# Side-chain substitutions in a nanobody designed against an McjB-like protein

The target is a bacterial protein containing the C-terminal domain of the microcin J25-processing protein McjB. The site considered here spans helices, strands and adjoining loops, and mixes hydrophobic side chains with charged ones, most of them basic.

Target sequence: MGPLRNVWRLPAADRALLFKTVLWLGATRFALWFLPLKVVRRLLARAARPTFGTRPTKERIAWAISVAQRVVPQATCLPQALVAEALLTRGGHPAELRIGVMKTARDRLLAHAWVESGGRIVVGERRALLRYTPLPPLPGARV

The binder is a 113-residue nanobody, whose framework supports three variable loops, CDR1, CDR2 and CDR3.

Starting sequence: DVQLVESGGGLVQPGGSLRLSCAASESIADTLMMAWYRQGPGEQRELVAVIFLDGKTAYADSVKGRFTISRDNAKNMVYLLMSNLRPEDTAVYYCNRDGQPPWGQGTQVTVSS

The predicted pose of the binder on its target:
Amino acid sequence: MGPLRNVWRLPAADRALLFKTVLWLGATRFALWFLPLKVVRRLLARAARPTFGTRPTKERIAWAISVAQRVVPQATCLPQALVAEALLTRGGHPAELRIGVMKTARDRLLAHAWVESGGRIVVGERRALLRYTPLPPLPGARV
Amino acid sequence: DVQLVESGGGLVQPGGSLRLSCAASESIADTLMMAWYRQGPGEQRELVAVIFLDGKTAYADSVKGRFTISRDNAKNMVYLLMSNLRPEDTAVYYCNRDGQPPWGQGTQVTVSS
């Protein structure tokens, strides 16, 4: 059976993280249809303010996004990266959103988004990434 | 919503040049990635060139050395200078921001003798 059948065997913290991740990913996908990227990032930054309490590891956040994207339609690399940035920040981890390009095995150029934390790619790892993105935030992103 | 309007396409002979323009309805000064895509007959839309907010660019191998992307944030314009055009460059060209919808109508470029 699929990963949704296994949700009942997860610790309560993982179930809560997964539910939140699905909700945020769905909301982010929806918002990107109508709002510019900078506005969506600003809204997520407000939701991503760190809290006290249980803080998921980078690995659990990556897991939650990998599962959530299977149930959220059109949750491509950009929505995933935006949610990863927000969840990492809320969990007290450094998070750096990147937008760049990569080449496929057929030498096609593709736009791609990913997130790094502490120098490691947490979400969106791809072969042969070309890292030509500015560091994230615009001055208003902290509002 | 930001609207993007492409222009500057046309019929040109092989070896010729065209300059495509993209006018944005809102400021692009904060847009992380502006791009040109193209779609040939019966083909999927493919990325041709990107320009990032910090000015760095990247190009598909098929157009590298022949095409130049630029952006003028003050005028909310993005350009694609195409030189040494080949018949395989024939396509509808689309301007885009951040790789996300919406897409414009595009501008047709036809390279034939």

Residues are numbered sequentially along each chain, not by an antibody scheme. Each design makes substitutions in the running best, the most favorable binder so far, and is compared with it. All structures and binding changes are computational predictions, not experimental observations.

## 1. Asp30Arg/Phe52Thr

The Asp30Arg/Phe52Thr variant's predicted affinity sinks below that of the starting design. The substitutions reverse a charge in CDR1 and remove an aromatic ring from CDR2. Neither binder is placed reliably on the target, so contacts cannot explain the decline, and the starting design remains the running best.

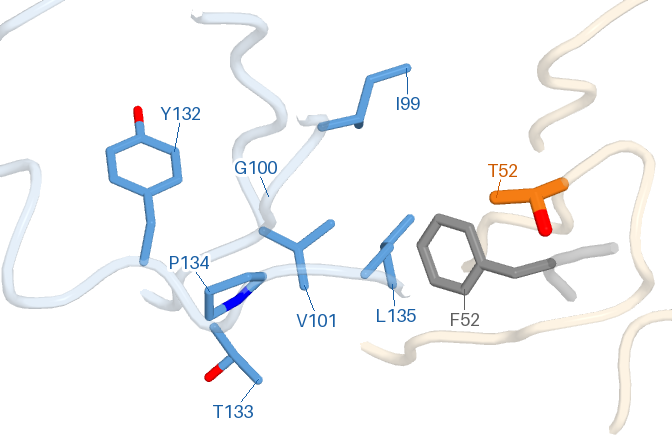
Phe52Thr is shown near target Ile99, Val101 and Leu135, with the old side chain gray, the new one orange and target residues blue. Dashes in these pictures mark polar contacts in a single prediction; the discussion ignores those that don't recur across predictions.

## 2. Asp54Asn/Pro101Leu

Against the target, Asp54Asn/Pro101Leu is predicted to perform worse than the running best. CDR2 loses a negative charge, while CDR3 exchanges a rigid proline for a more flexible hydrophobic residue. The binding mode remains uncertain, and the pair is dropped.

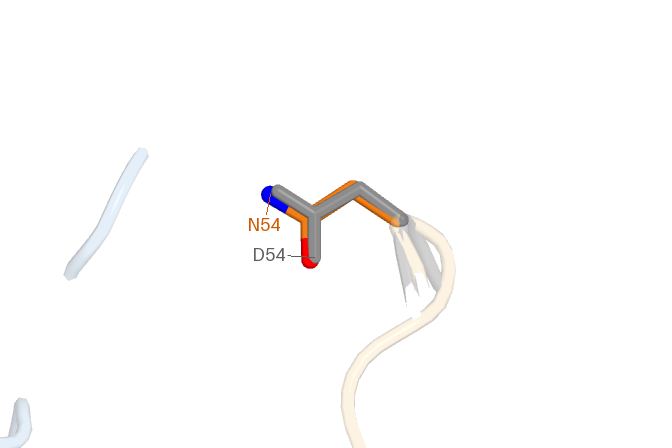
Asp54Asn is shown with the old binder overlaid on the new pose and no target residue near enough to draw.

## 3. Leu32Phe/Leu53Arg/Asp54Lys/Ala58Val

As far as modelled binding goes, Leu32Phe/Leu53Arg/Asp54Lys/Ala58Val is detrimental. It enlarges two hydrophobic side chains and makes CDR2 considerably more positive. Without a dependable complex, the loss cannot be traced to either kind of change, and all four substitutions are discarded.

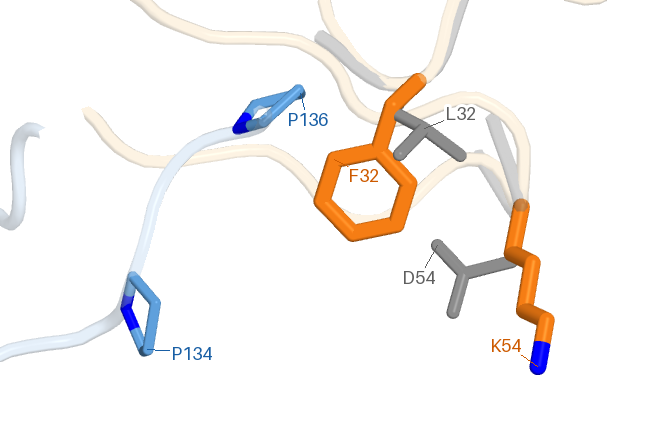
Leu32Phe and Asp54Lys are shown with target Pro134 and Pro136, the old binder overlaid on the new pose.

## 4. Leu32Arg/Tyr59Phe/Arg97Met/Asp98Glu

Consider Leu32Arg/Tyr59Phe/Arg97Met/Asp98Glu, which is expected to hurt binding. In effect it moves a positive charge from CDR3 to CDR1, removes a hydroxyl from CDR2 and lengthens an acidic side chain in CDR3. Where these groups meet the target is unresolved, and the running best stands.

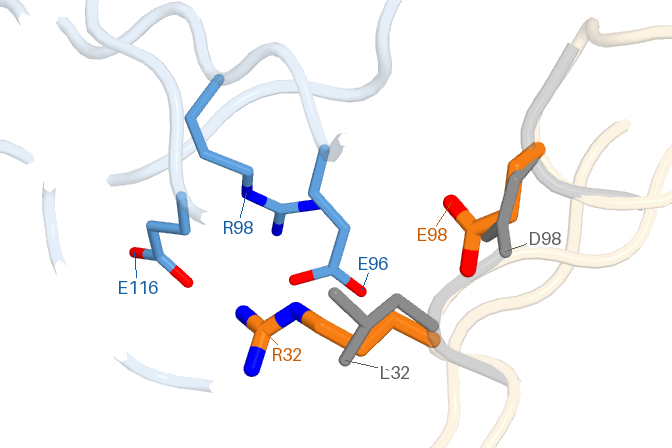
Leu32Arg and Asp98Glu are shown with target Glu96, Arg98 and Glu116, the old binder overlaid on the new pose.

## 5. Pro101Glu

The computed affinity of the Pro101Glu variant falls below that of the running best. Glutamate frees the CDR3 backbone from the proline ring and adds a negative charge. No trustworthy interface shows which effect matters, and the substitution is not retained here.

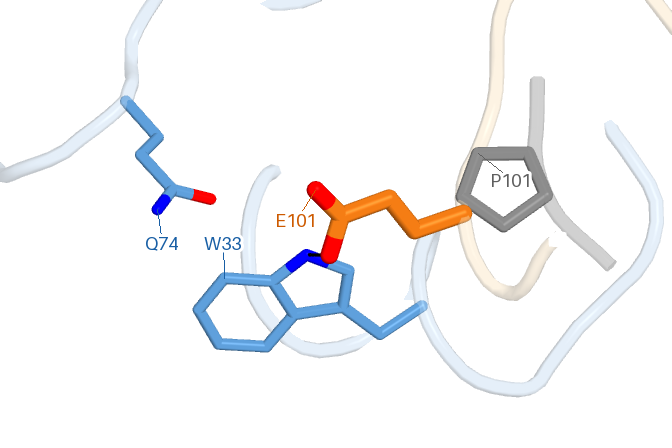
Pro101Glu is shown with target Trp33 and Gln74.

## 6. Asp98Leu

The Asp98Leu variant is predicted to perform worse against the target than the running best. Replacing this CDR3 carboxylate with a hydrophobic group of similar shape leaves the binder's orientation unsettled, and aspartate stays.

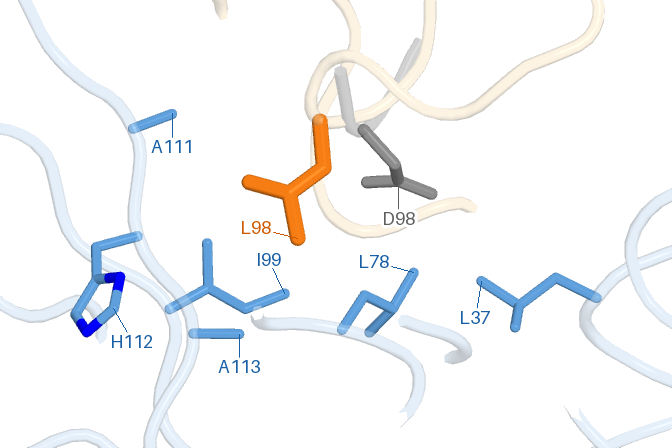
Asp98Leu is shown with target Leu37, Leu78, Ile99 and His112.

## 7. Phe52Tyr

For predicted binding, Phe52Tyr is detrimental. It adds only a hydroxyl to the CDR2 ring. Such a group is costly to bury without a hydrogen-bond partner, but the geometry is too uncertain to establish that cause. Phenylalanine is kept.

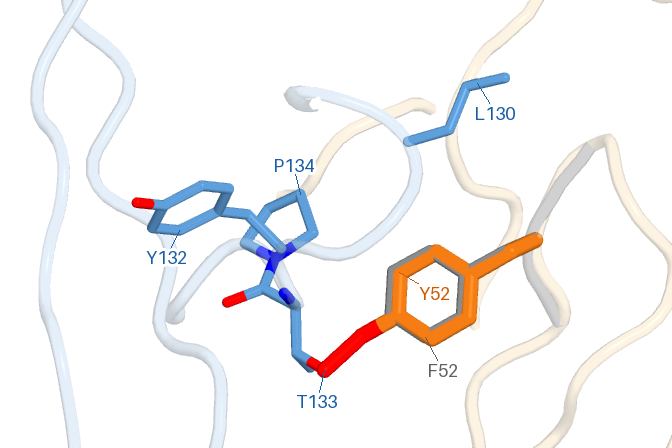
Phe52Tyr is shown with target Leu130, Tyr132, Thr133 and Pro134, the old binder overlaid on the new pose.

## 8. Met33Ile/Arg97Trp

The next design, Met33Ile/Arg97Trp, hurts modelled binding. A flexible CDR1 side chain becomes branched, and a basic CDR3 residue becomes a bulky aromatic one. The added hydrophobic surface yields no well-defined complex, and neither substitution is carried forward.

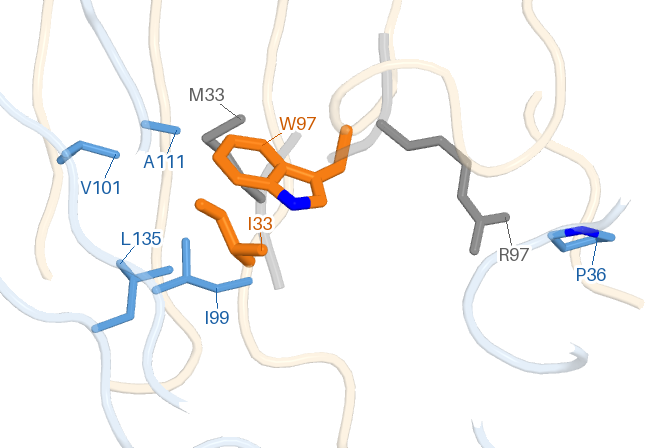
Met33Ile and Arg97Trp are shown with target Pro36, Ile99, Val101, Ala111 and Leu135.

## 9. Leu32Phe/Gly99Leu

The Leu32Phe/Gly99Leu variant's predicted affinity rises far above that of the running best, and for the first time the binder is placed with confidence. In CDR1, Phe32 rests against target Ile99 and Leu138. In CDR3, where glycine offers no side chain, Leu99 reaches target Leu78, Ala111 and His112.

Burying these largely nonpolar surfaces plausibly anchors both loops. Leu32Phe also occurs in the unsuccessful design 3, which hints that Gly99Leu matters, but neither substitution is tested alone. Both enter the new running best.

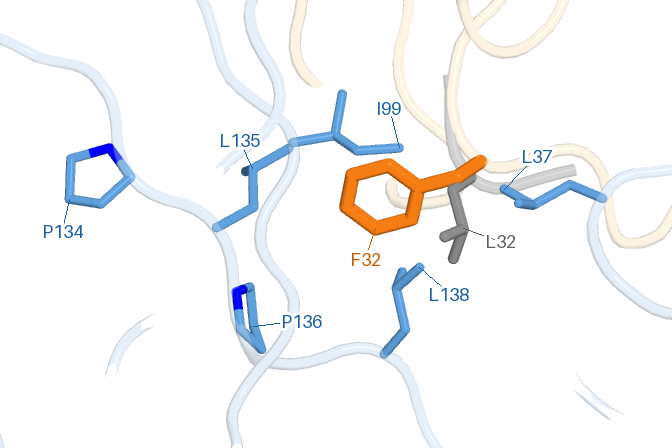
Leu32Phe is shown with target Leu37, Ile99, Leu135 and Leu138.

## 10. Glu26Gly/Asp30Phe/Phe52Leu/Pro102Gly

Against the target, Glu26Gly/Asp30Phe/Phe52Leu/Pro102Gly is predicted to perform far worse than the running best. In CDR1, Asp30 forms a salt bridge with target Lys38, which Phe30 only grazes, and Gly26 loses a marginal contact with target Pro36. In CDR2, Phe52 covers target Gly100, Val101 and Leu135, whereas Leu52 finds no lasting partner. In CDR3, Gly102 keeps little of the proline's packing against target Trp33.

Binder Phe32 also leaves target Ile99. Binder Tyr59 gains a backbone hydrogen bond to target Lys103, and binder Asp61 meets target Asp107, but these apparently cannot offset the combined loss of charge pairing and packing. The set is rejected.

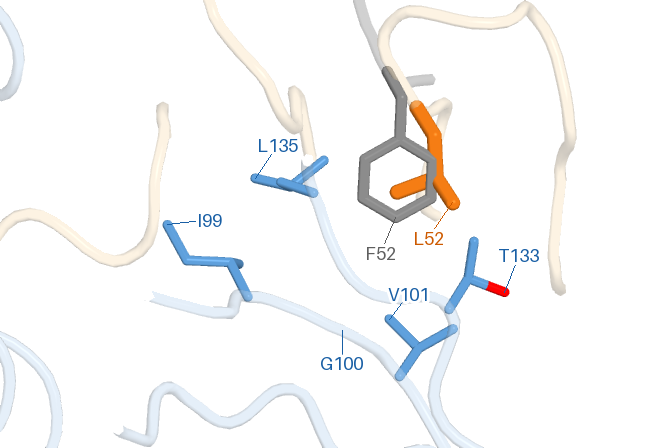
Phe52Leu is shown with target Gly100, Val101, Thr133 and Leu135.

## 11. Pro102Arg

As far as computed binding goes, Pro102Arg is beneficial. Both the old and new CDR3 residues lie against target Trp33, but arginine offers a long side chain and a flat cationic group, which may suit the indole ring better.

The gain could also arise elsewhere. Binder Val2 now meets target Phe34 and Leu35, and binder Ala58 meets target Leu109. In exchange, binder Asp1 loses its backbone hydrogen bond with target Phe34, and binder Phe32 parts from target Ile99. Arg102 is carried forward.

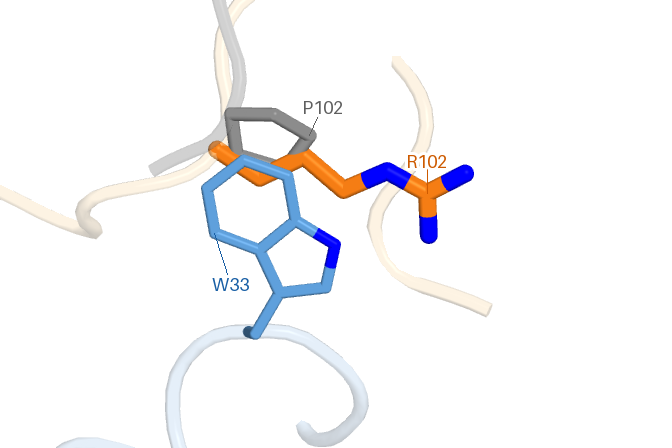
Pro102Arg is shown with target Trp33.

## 12. Phe32Leu/Pro101Glu

Consider now Phe32Leu/Pro101Glu, which is expected to hurt binding. In CDR1, Phe32 contacts target Leu138 and Pro139, while Leu32 turns to target Leu135. In CDR3, Pro101 sits against target Arg29, Leu32 and Trp33, whereas Glu101 merely brushes target Arg29, Trp33 and Thr76, forming no salt bridge.

Binder Val2 and Ala58 also lose the contacts gained in design 11. Looser packing in several places is a reasonable explanation, and the running best is unchanged.

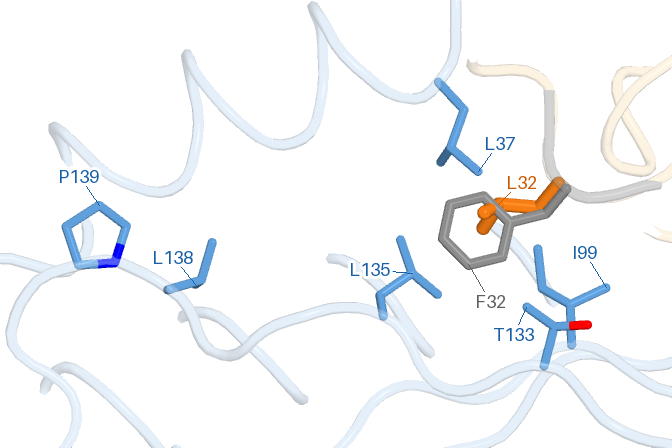
Phe32Leu is shown with target Ile99, Leu135, Leu138 and Pro139.

## 13. Thr31Val/Phe32Val/Ala58Asn/Pro101Glu

The predicted affinity of Thr31Val/Phe32Val/Ala58Asn/Pro101Glu rises above that of the running best. CDR1 position 31 makes no persistent target contact before or after. Its neighbor, now the compact Val32, exchanges target Leu138 and Pro139 for the strand residues Ile99 and Thr133. In CDR2, Asn58 replaces alanine's contact with target Leu109 by packing against target Val101 and hydrogen bonding to target Arg131. In CDR3, Glu101 lies against target Thr76 instead of the helix that proline touches.

Binder Phe52 and Lys56 also reach target Arg131, and binder Val2 forms a backbone hydrogen bond with target Phe34. Contacts lapse between binder Phe52 and target Leu135, and between binder Gln100 and target Pro36.

The cluster around target Arg131 is a plausible source of the gain, since Pro101Glu accompanies a decline in designs 5 and 12. No substitution is isolated in this background, however, and all four pass into the running best.

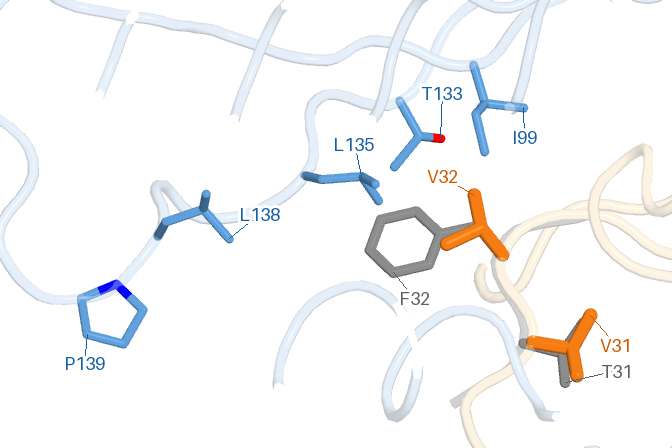
Phe32Val and Thr31Val are shown with target Ile99, Thr133, Leu138 and Pro139.

## 14. Asp98Glu

Against the target, the Asp98Glu variant is modelled as performing worse than the running best. This CDR3 residue keeps its charge and its contact with target Leu37. Yet binder Val2 loses both its packing and its backbone hydrogen bond with target Phe34, and binder Glu101 leaves target Thr76, although binder Phe52 gains target Thr133. The extra methylene may shift how the binder sits, and Asp98 is retained.

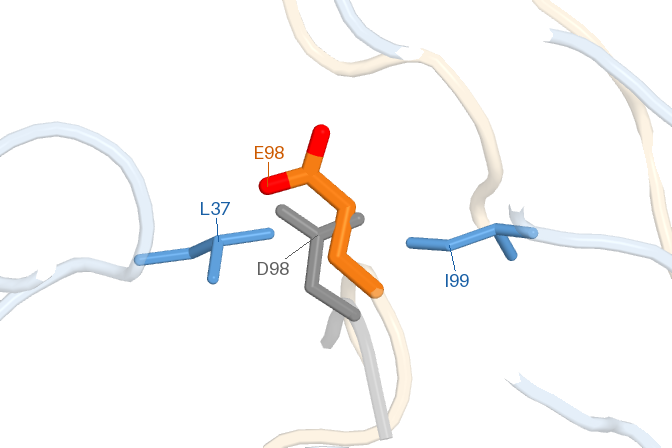
Asp98Glu is shown with target Leu37 and Ile99.

## 15. Leu99Phe

For predicted binding, Leu99Phe is strongly detrimental. In CDR3, Leu99 fits against target Leu78, Ala111, His112 and Ala113. Phenylalanine keeps these partners and adds target Cys77 and Ile99. Binder Gln100 also gains packing with target Pro36 and Leu37, and binder Glu101 forms a salt bridge with target Arg29.

Meanwhile, binder Val2 loses its hydrogen bond with target Phe34 and its packing against target Phe34 and Leu35. The rigid ring may be too large to fit without displacing the binder's N-terminus. Additional contacts thus need not mean a better design, and leucine stays.

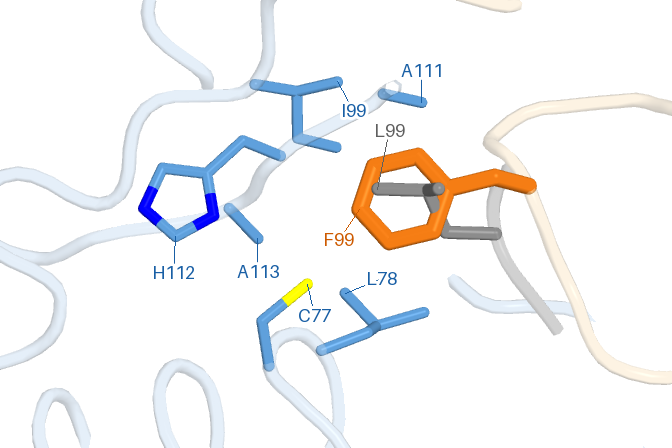
Leu99Phe is shown with target Cys77, Leu78, Ile99, Ala111, His112 and Ala113.

## 16. Asp98Ser

The next substitution, Asp98Ser, is expected to hurt binding severely. The small, neutral serine only skims target Leu37, against which aspartate packs. Binder Val2 again loses its hydrogen bond and packing with target Phe34, and binder Asp30 no longer packs against target Lys38.

Together with design 14, this suggests that both length and charge matter at this CDR3 position, consistent with the poorer result for leucine in design 6. Aspartate makes no salt bridge to the target, so direct contacts explain the preference only partly. It remains in place.

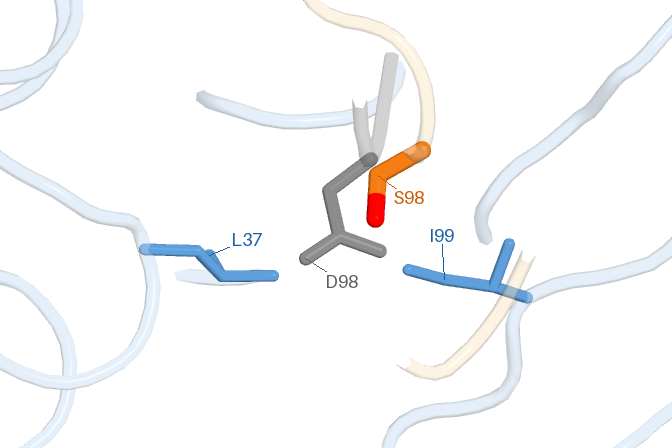
Asp98Ser is shown with target Leu37 and Ile99.

## 17. Asn58Ile/Leu99Met

The Asn58Ile/Leu99Met variant's computed affinity sinks below that of the running best. In CDR2, Ile58 keeps the contact with target Val101 and, along with binder Ala60, reaches target Leu109, but its side chain cannot hydrogen bond to target Arg131. In CDR3, Met99 stays against target Ala111, His112 and Ala113 while trading target Leu78 for Ile99. Either the missing hydrogen bond or the loss of leucine's branched shape could be responsible, and neither substitution is kept.

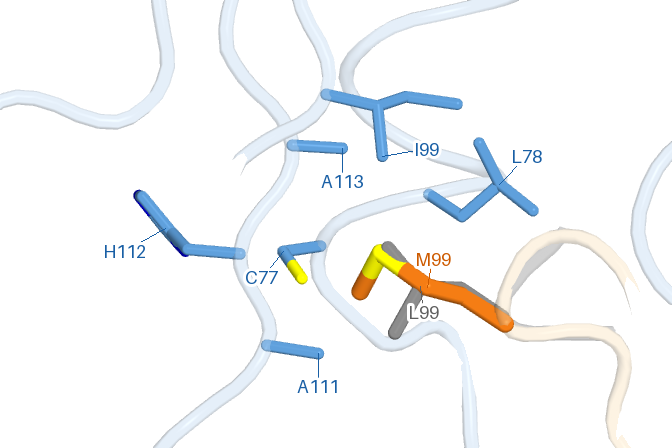
Leu99Met is shown with target Leu78, Ile99, Ala111, His112 and Ala113.

## The resulting interface

Design 13 is the best overall, with a confidently modelled interface and far better predicted binding than the starting design. It differs from the start by Thr31Val/Leu32Val/Ala58Asn/Gly99Leu/Pro101Glu/Pro102Arg.

Final sequence: DVQLVESGGGLVQPGGSLRLSCAASESIADVVMMAWYRQGPGEQRELVAVIFLDGKTNYADSVKGRFTISRDNAKNMVYLLMSNLRPEDTAVYYCNRDLQERWGQGTQVTVSS

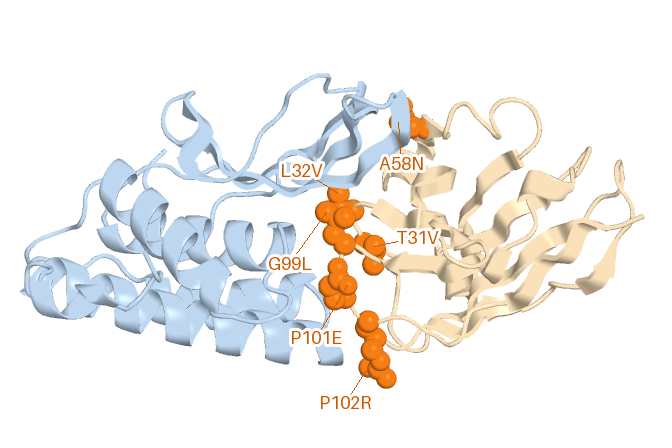
The final complex is shown with the target pale blue, the binder pale orange and the side chains that differ from the start as orange spheres.

The predictions favor a closely fitted CDR3, with aspartate at position 98 beside target Leu37, leucine at 99 against target Leu78 and Ala111 to Ala113, and arginine at 102 on target Trp33, where it also bonds to the backbone. Binder Gln100, never varied, hydrogen bonds to the backbone of target Leu32, Leu35 and Leu37. Framework Val2 pairs with the backbone of target Phe34, and designs that lose its packing there all fare worse.

Across the target's strands, the favored binder presents hydrophobic side chains at Val32, Met33, Leu47 and Val50, an aromatic ring at Phe52, and a hydrogen-bonding amide at Asn58. Binder Asp30 and Asp61 supply acidic partners for target Lys38 and Lys103, respectively. These preferences are less certain, since they rest mostly on modelled contacts and combined substitutions.

The predictions argue against lengthening or neutralizing binder Asp98, placing an aromatic ring at position 99 and, more tentatively, replacing Asp30 or Phe52. They favor side chains sized to let the binder hold the target's helices and strands at once.